Single and paired edits to a nanobody modelled against a Vibrio DUF1090 protein

The starting design is a nanobody (VHH) that lies along a helical surface of its target, a DUF1090 domain-containing protein from Vibrio. All structures and effects described here come from computation, not from experiment.

Target sequence: MKKRTLVTGLLVLLPVCSALAKPQLTGCAAKEHDIKQQIEQAHKHNNPHRADGLHKALREVREHCTDESLRRERLSDVHEKEHEVTQRLRDLDEAKQSGNPEKIEKRKKKLKEARQELAEAKAELSK

Starting nanobody: EVQLVESGGGVVQPGGSLRLSCVASRISLLLMAMAWYRQTPGNQRDWLATISFLGITEYADSVKGRFTVSRDNAKNTVYLQMNSLRPEDTALYYCRDQSEDYWGQGTLVTVSS

A model of the two together, with the target as the first chain:
Amino acid sequence: MKKRTLVTGLLVLLPVCSALAKPQLTGCAAKEHDIKQQIEQAHKHNNPHRADGLHKALREVREHCTDESLRRERLSDVHEKEHEVTQRLRDLDEAKQSGNPEKIEKRKKKLKEARQELAEAKAELSK
Amino acid sequence: EVQLVESGGGVVQPGGSLRLSCVASRISLLLMAMAWYRQTPGNQRDWLATISFLGITEYADSVKGRFTVSRDNAKNTVYLQMNSLRPEDTALYYCRDQSEDYWGQGTLVTVSS
């Protein structure tokens, strides 16, 4: 399913022609919303230490988060995970040259893990 | 279905140059690292170069300084510029998507007198 990620300001616009789709929060607005929901849950469970930590996190997001800085950080994470995949591919290539089946299988497992982490980092770009 | 199609191979004299292209369809290269490999008969595919989605490049020692990988995201295409070609560069050349592990069909490069 295709998700339309829209960053909305203080106004929520509901386009008449957008069928049944609603704008979804992304980026810094989504981080702020998520923290606010966690604060509500901390109050519901009478957890003042968790609530205090969440209020600090909320201030940090409000003071320092921009959509540009968040995207740049997430892209840096994707690049780091791509580098890991590249290195695990070279490790596998070396193992294949050796012909050792146990070494090859170990390197295939490491490559699969690196690709999973890359996929997770890419998924963060749309949140 | 996803396809990677290499082109630009051919016959060239030693010292010559060729530019290979890899065009992707049904998949965007925008957030993908792409690699070039080559293969001679009876051998495994050898890694040559990788280009990250940010354009950062790495090269095998055997081709460093002679080969340059680049990308054009608007054309969904990756290139391999091959200069100072040698007879030992004769091979079938492949592009590869390192994330989802797609391969092209290959394009043949022959370097001979």
């Amino acid at each position: 399913m295709k998700k339309r990620t829209l960053v909305t300001g203080l106004l929520v616009l509901l386009p008449v022609c957008s069928a049944l789709a609603k704008p979804q929060l992304t980026g810094c607005a989504a981080k702020e919303h998520d923290i606010k929901q966690q604060i509500e849950q901390a109050h519901k469970h009478n957890n003042p230490h968790r609530a205090d930590g969440l209020h600090k996190a909320l201030r940090e997001v409000r003071e320092h988060c921009t959509d540009e800085s968040l995207r740049r950080e997430r892209l840096s994470d994707v690049h780091e995970k791509e580098h890991e995949v590249t290195q695990r591919l070279r490790d596998l290539d070396e193992a294949k040259q050796s012909g050792n089946p146990e070494k090859i299988e170990k390197r295939k497992k490491k490559l699969k893990e690196a690709r999973q982490e890359l996929a997770e980092a890419k998924a963060e770009l749309s949140k | 279905e996803v396809q990677l199609v290499e082109s630009g191979g051919g016959v060239v004299q030693p010292g010559g140059s060729l530019r290979l292209s890899c065009v992707a369809s049904r998949i965007s290269l925008l957030l993908m690292a792409m690699a070039w490999y080559r293969q001679t008969p009876g051998n495994q595919r050898d890694w040559l170069a990788t280009i990250s989605f940010l354009g950062i490049t790495e090269y095998a020692d055997s081709v460093k300084g002679r080969f340059t990988v680049s990308r054009d995201n608007a054309k969904n295409t990756v290139y391999l510029q091959m200069n100072s070609l040698r007879p030992e560069d004769t091979a079938l050349y492949y592009c590869r998507d390192q994330s989802e592990d797609y391969w092209g069909q290959g394009t043949l490069v022959t370097v001979s007198s």

Residues are numbered sequentially along each chain, not by an antibody scheme. In CDR1, the backbones of Leu31 and Ala33 hydrogen-bond to target Lys122 and Glu82, respectively. In CDR2, Phe53 rests against target Leu75, Val78, His79 and Glu82, and Glu58 pairs with target Arg90. CDR3 reaches target Thr86, Leu89, Arg115 and Lys122, while framework Trp47 and Gln44 lie against target Arg90 and Lys96. This design is the first parent sequence, the running best on which each candidate is built and against which it is compared. Edits always refer to the nanobody.

1. Ser28→Asp in CDR1 with Ser52→Thr in CDR2 ranks far lower than the parent sequence. Ser28 has no stable contact with the target, and Ser52 only grazes target His79 and Glu82. The candidate cannot be placed reliably on the target, so the effects of the added charge and the added methyl group cannot be separated.

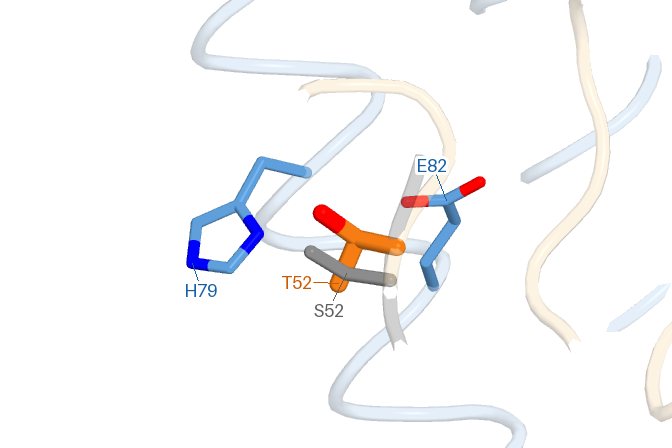
Ser52→Thr beside target His79 and Glu82, with the old side chain in gray, the new one in orange and target residues in blue. In every panel, a dashed line is a polar contact in that particular model; a bond that most other predictions lack is treated as absent in the text.

2. With Ala33→Leu in CDR1, predicted binding is greatly reduced. Ala33 sits against target Glu82 and hydrogen-bonds to it through the backbone. The leucine version has no dependable pose, perhaps because its neighbours in this sequence do not accommodate the larger side chain.

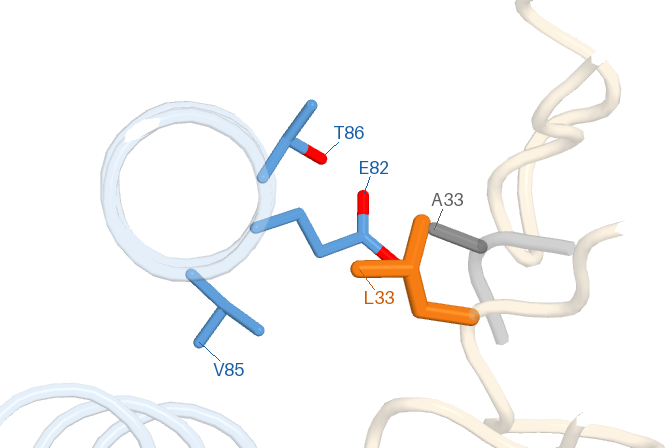
Ala33→Leu with target Glu82, Val85 and Thr86.

3. Met32→Phe, also in CDR1, comes out behind in the prediction. Met32 makes only glancing contact with target Glu82 and Lys122, and the candidate's placement is uncertain. A rigid ring may fit poorly between the two loop residues whose backbones bond to the target.

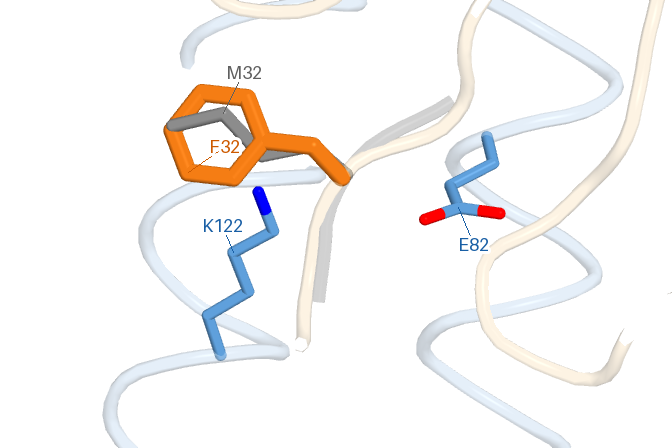
Met32→Phe with target Glu82 and Lys122.

4. The candidate carrying Phe53→Trp in CDR2 and Arg96→Ile in CDR3 is much less likely to bind, by the model. Phe53 covers the target patch around Leu75 and Val78, while Arg96 touches target Leu89 and sits near the like charge of target Arg115. Although isoleucine removes that charge, no trustworthy pose results. Either the larger ring or the loss of the arginine could be responsible.

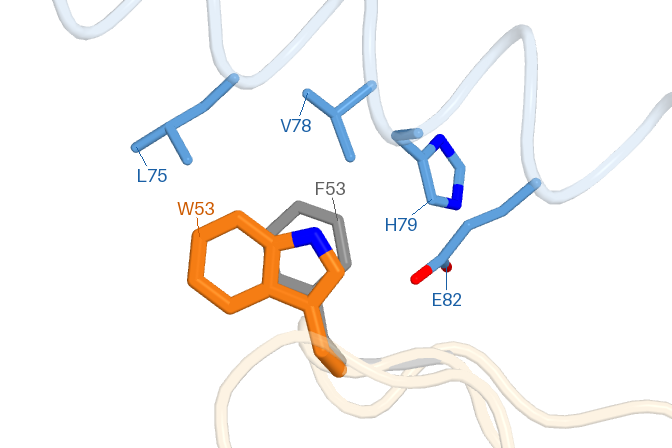
Phe53→Trp, overlaid on the earlier design's pose, with target Leu75, Val78, His79 and Glu82.

5. Leu29→Tyr in CDR1 underperforms in silico by a wide margin. Leu29 has no lasting contact with the target, and the candidate has no well-defined pose. The contacts do not explain this result, though an effect on loop shape is possible.

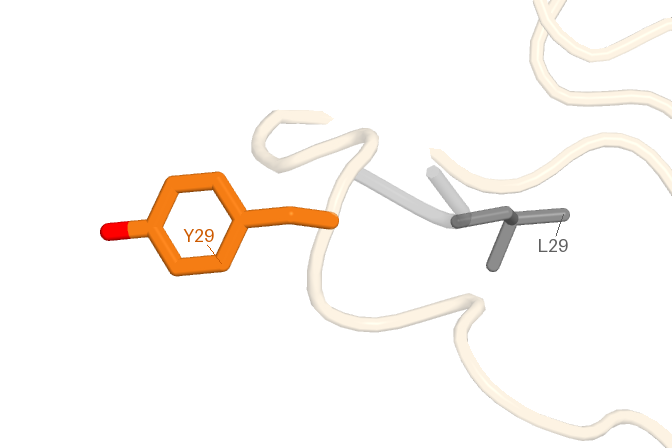
Leu29→Tyr, overlaid on the earlier design's pose, with no target residue near enough to draw.

6. Ser52→Thr alone ranks lower. The serine's light touch on target His79 and Glu82 gives way to an unresolved placement. Threonine keeps the hydroxyl but branches close to the backbone, which may disturb the neighbouring Phe53.

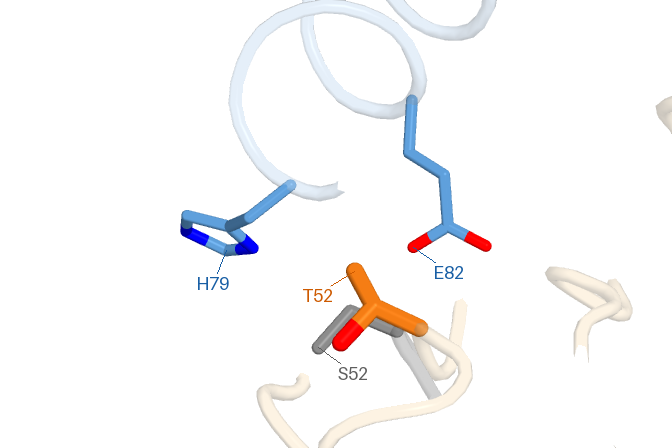
Ser52→Thr with target His79 and Glu82.

7. For Gln98→Leu in CDR3, predicted binding is reduced. Leucine retains the contact with target Leu89 and the backbone hydrogen bond to target Arg115, but it cannot make the glutamine's hydrogen bond to target Thr86. In this sequence, the added hydrophobicity apparently does not repay that loss.

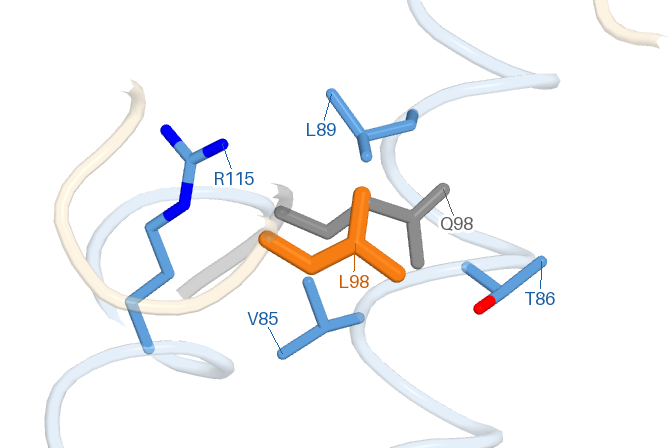
Gln98→Leu with target Val85, Thr86, Leu89 and Arg115.

8. Ser99→Thr in CDR3 is less likely to bind, by the model. Ser99 hydrogen-bonds to target Lys122. Threonine could in principle do the same, but the complex is not modelled with confidence, which suggests that branching is awkward here.

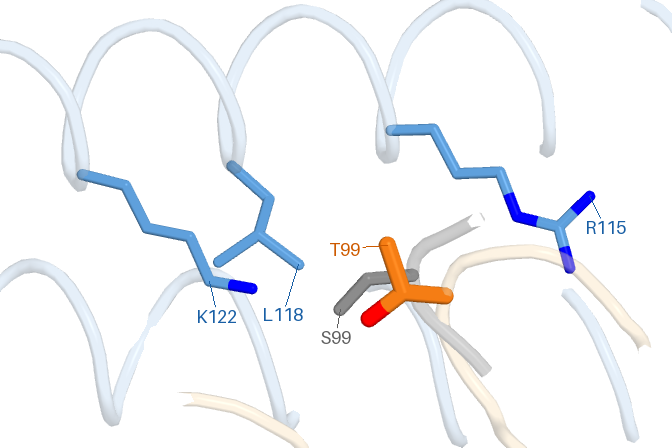
Ser99→Thr with target Arg115, Leu118 and Lys122.

9. Thr50→Ala in CDR2 comes out behind in the prediction. Thr50 brushes target Thr86, whereas alanine makes no consistent contact. Even this marginal polar contact may be useful, or the threonine may help support its loop.

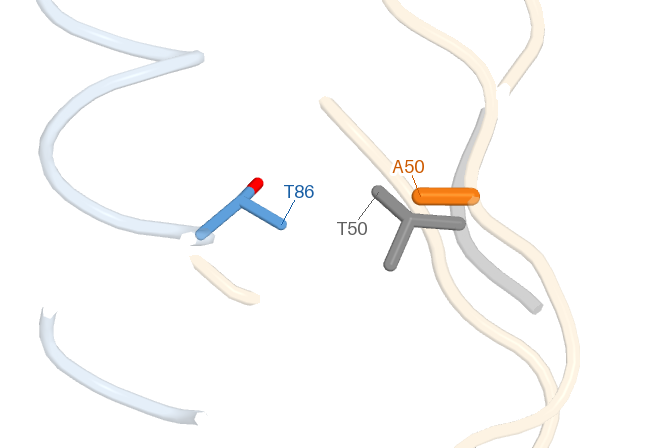
Thr50→Ala with target Thr86.

10. Combining Ser52→Thr with Gln98→Leu gives a candidate that ranks far lower. Leucine cannot supply the side-chain hydrogen bond to target Thr86, threonine adds bulk near target His79 and Glu82, and no reliable pose emerges. Each edit also ranks lower alone, and their costs appear to accumulate.

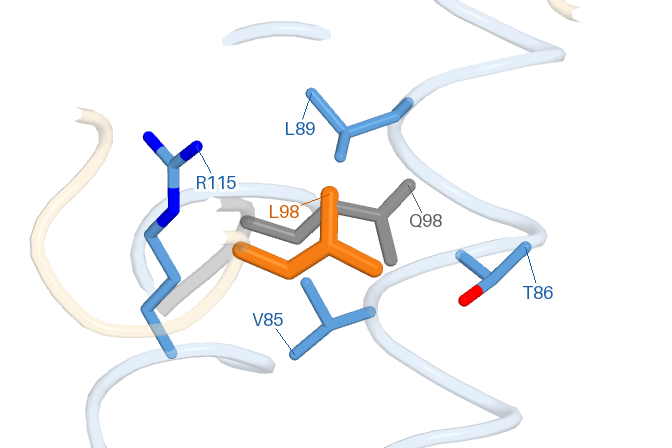
Gln98→Leu with target Val85, Thr86, Leu89 and Arg115.

11. The CDR3 pair Ser99→Gln and Asp101→Gln underperforms in silico. Gln99 keeps the hydrogen bond to target Lys122, reaches target Leu118 and forms a backbone hydrogen bond to target Arg115, while Gln98 loses its own. Gln101 gives up the aspartate's salt bridge with Arg115 and lies against target Leu89 instead. Elsewhere, nanobody Arg96 is no longer close to Arg115 and pairs with target Asp93, Tyr37 hydrogen-bonds to Asp93, and Gln44 meets target Gln97. The lost salt bridge may outweigh these gains, but neither edit is isolated.

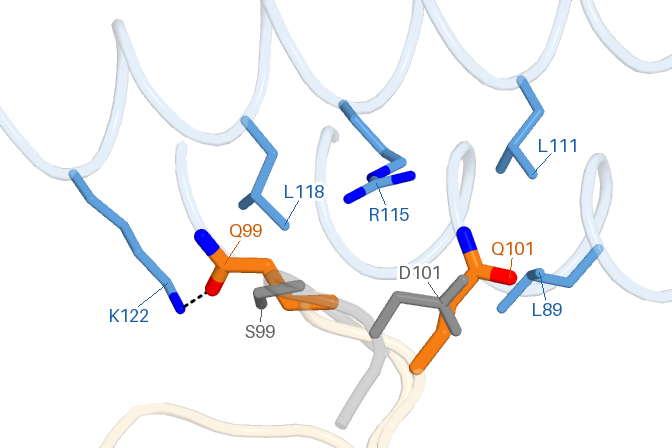
Ser99→Gln and Asp101→Gln with target Leu89, Leu111, Arg115, Leu118 and Lys122.

12. Asp101→Ile leaves predicted binding sharply reduced. Asp101 both lies against target Arg115 and balances its charge. Isoleucine offers no such pairing, and the candidate finds no convincing pose. Together with candidate 11, this points to a preference for an acid here.

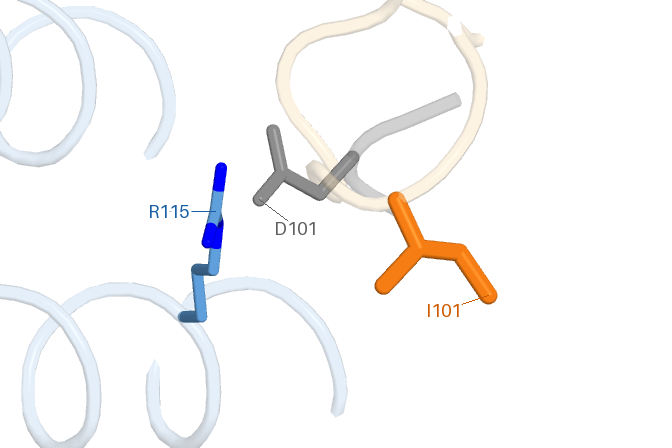
Asp101→Ile, overlaid on the earlier design's pose, with target Arg115.

13. Met32→Thr ranks higher and becomes the parent sequence. Like methionine, threonine only skims target Glu82 and Lys122, so its direct contacts do not account for the gain. Given the result with phenylalanine, a small polar residue may suit this loop and its charged surroundings better than a large nonpolar one.

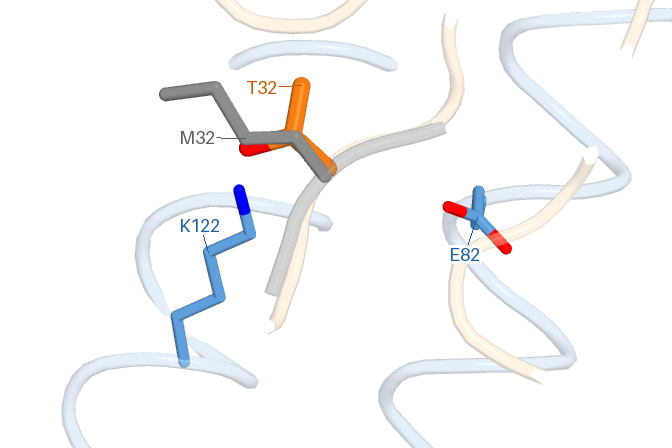
Met32→Thr with target Glu82 and Lys122.

14. Ala33→Leu, now made alongside Thr32, comes out behind in the prediction. Leu33 touches target Val85 as well as Glu82, but the backbone hydrogen bond to Glu82 disappears. Nanobody Trp47 also loses contact with target Arg90, and Gln98 loses its hydrogen bond to target Thr86. The extra bulk seems to shift the surrounding interface.

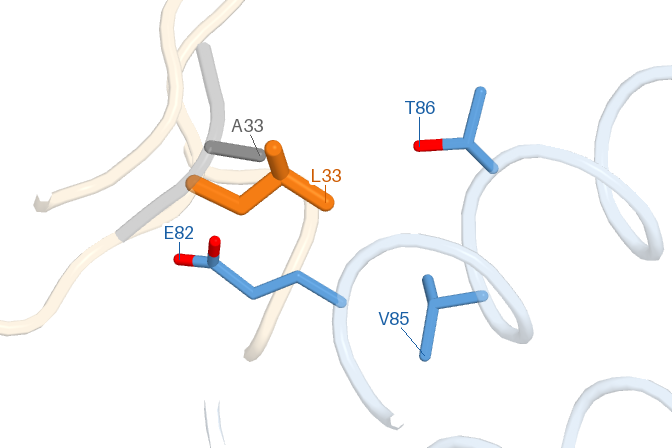
Ala33→Leu with target Glu82, Val85 and Thr86.

15. With Ser52→Thr on the same parent sequence, predicted binding is reduced. Thr52 remains at the fringe of target His79 and Glu82. However, Ala33 no longer rests against Glu82, and Phe53 loses a backbone hydrogen bond that it makes to that residue in the parent sequence. The added methyl group probably unsettles the arrangement around this glutamate.

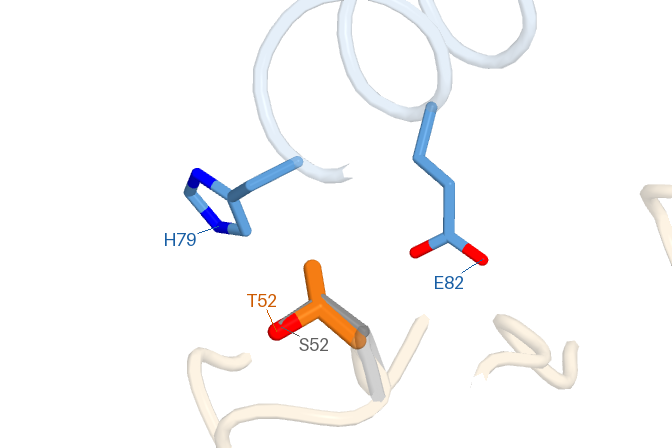
Ser52→Thr with target His79 and Glu82.

16. Ala33→Leu together with Ser52→Thr is far less likely to bind, by the model. Both positions border target Glu82, and each edit alone costs a backbone hydrogen bond to it. The pair cannot be positioned with any certainty, which is consistent with crowding around that residue.

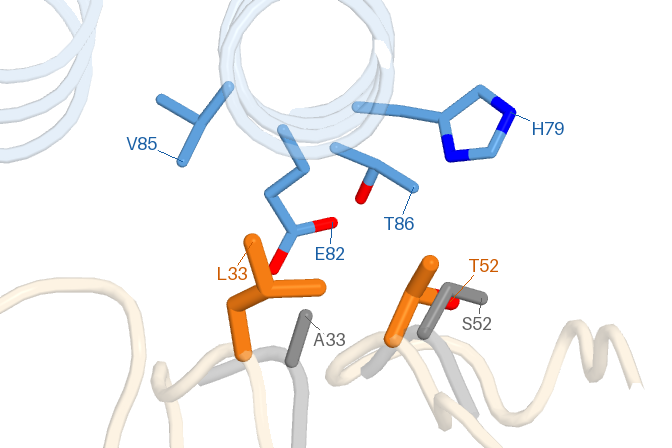
Ala33→Leu and Ser52→Thr with target His79, Glu82, Val85 and Thr86.

17. Ala33→Leu together with Gln98→Leu outperforms the parent sequence in silico, and both edits are carried forward. Leu33 keeps the backbone hydrogen bond to target Glu82 and extends to target Val85 and Leu118. Leu98 gives up the hydrogen bond to target Thr86 but retains the contact with Leu89 and the backbone bond to Arg115. In the framework, Trp47 gains contact with target Leu89, and target Lys96 acquires a backbone hydrogen bond with Arg45 and a salt bridge with Asp46. Nanobody Leu31 loses contact with target Leu125. The two leucines may jointly cover the target's nonpolar patch in a way that one cannot. Leu98 is never tested alone with Thr32, so this cooperation remains an inference.

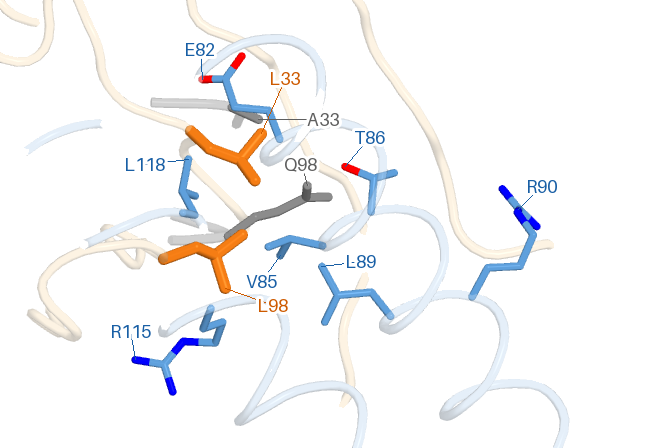
Gln98→Leu and Ala33→Leu with target Glu82, Val85, Thr86, Leu89, Arg90, Arg115 and Leu118.

Candidate 17 is the best design overall, carrying Met32→Thr, Ala33→Leu and Gln98→Leu. It ranks far higher than the starting design, and its interface is predicted with moderate confidence.

Final nanobody: EVQLVESGGGVVQPGGSLRLSCVASRISLLLTLMAWYRQTPGNQRDWLATISFLGITEYADSVKGRFTVSRDNAKNTVYLQMNSLRPEDTALYYCRDLSEDYWGQGTLVTVSS

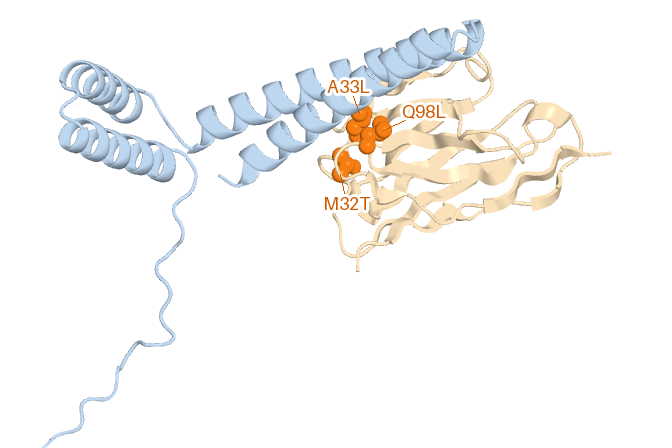
The final complex, with the target in pale blue, the nanobody in pale orange and the side chains that differ from the start as orange spheres.

Against this target, the predictions favor nonpolar contacts bordered by hydrogen bonds and complementary charges. Nanobody Leu33 and Leu98, introduced together with the small Thr32 already in place, cover target Val85, Leu89 and Leu118 with help from Trp47. The aromatic Phe53 covers target Leu75, Val78 and His79. The backbones of residues 33 and 53 bond to target Glu82, which appears to call for an unbranched serine at 52. Small hydroxyl residues supply further hydrogen bonds, Thr50 to target Thr86 and Ser99 to target Lys122. Acids meet the target's basic residues: Asp101 pairs with Arg115, Glu58 and Asp61 with Arg90, and Asp46 with Lys96, although only Asp101 is tested by an edit.

The predictions disfavor removing the acid at 101, threonine at 52 or 99, alanine at 50, and the aromatic replacements tried at 29 and 32. They also disfavor leucine at 33 or 98 without its partner, so an edit that ranks lower alone can still be worth testing in combination.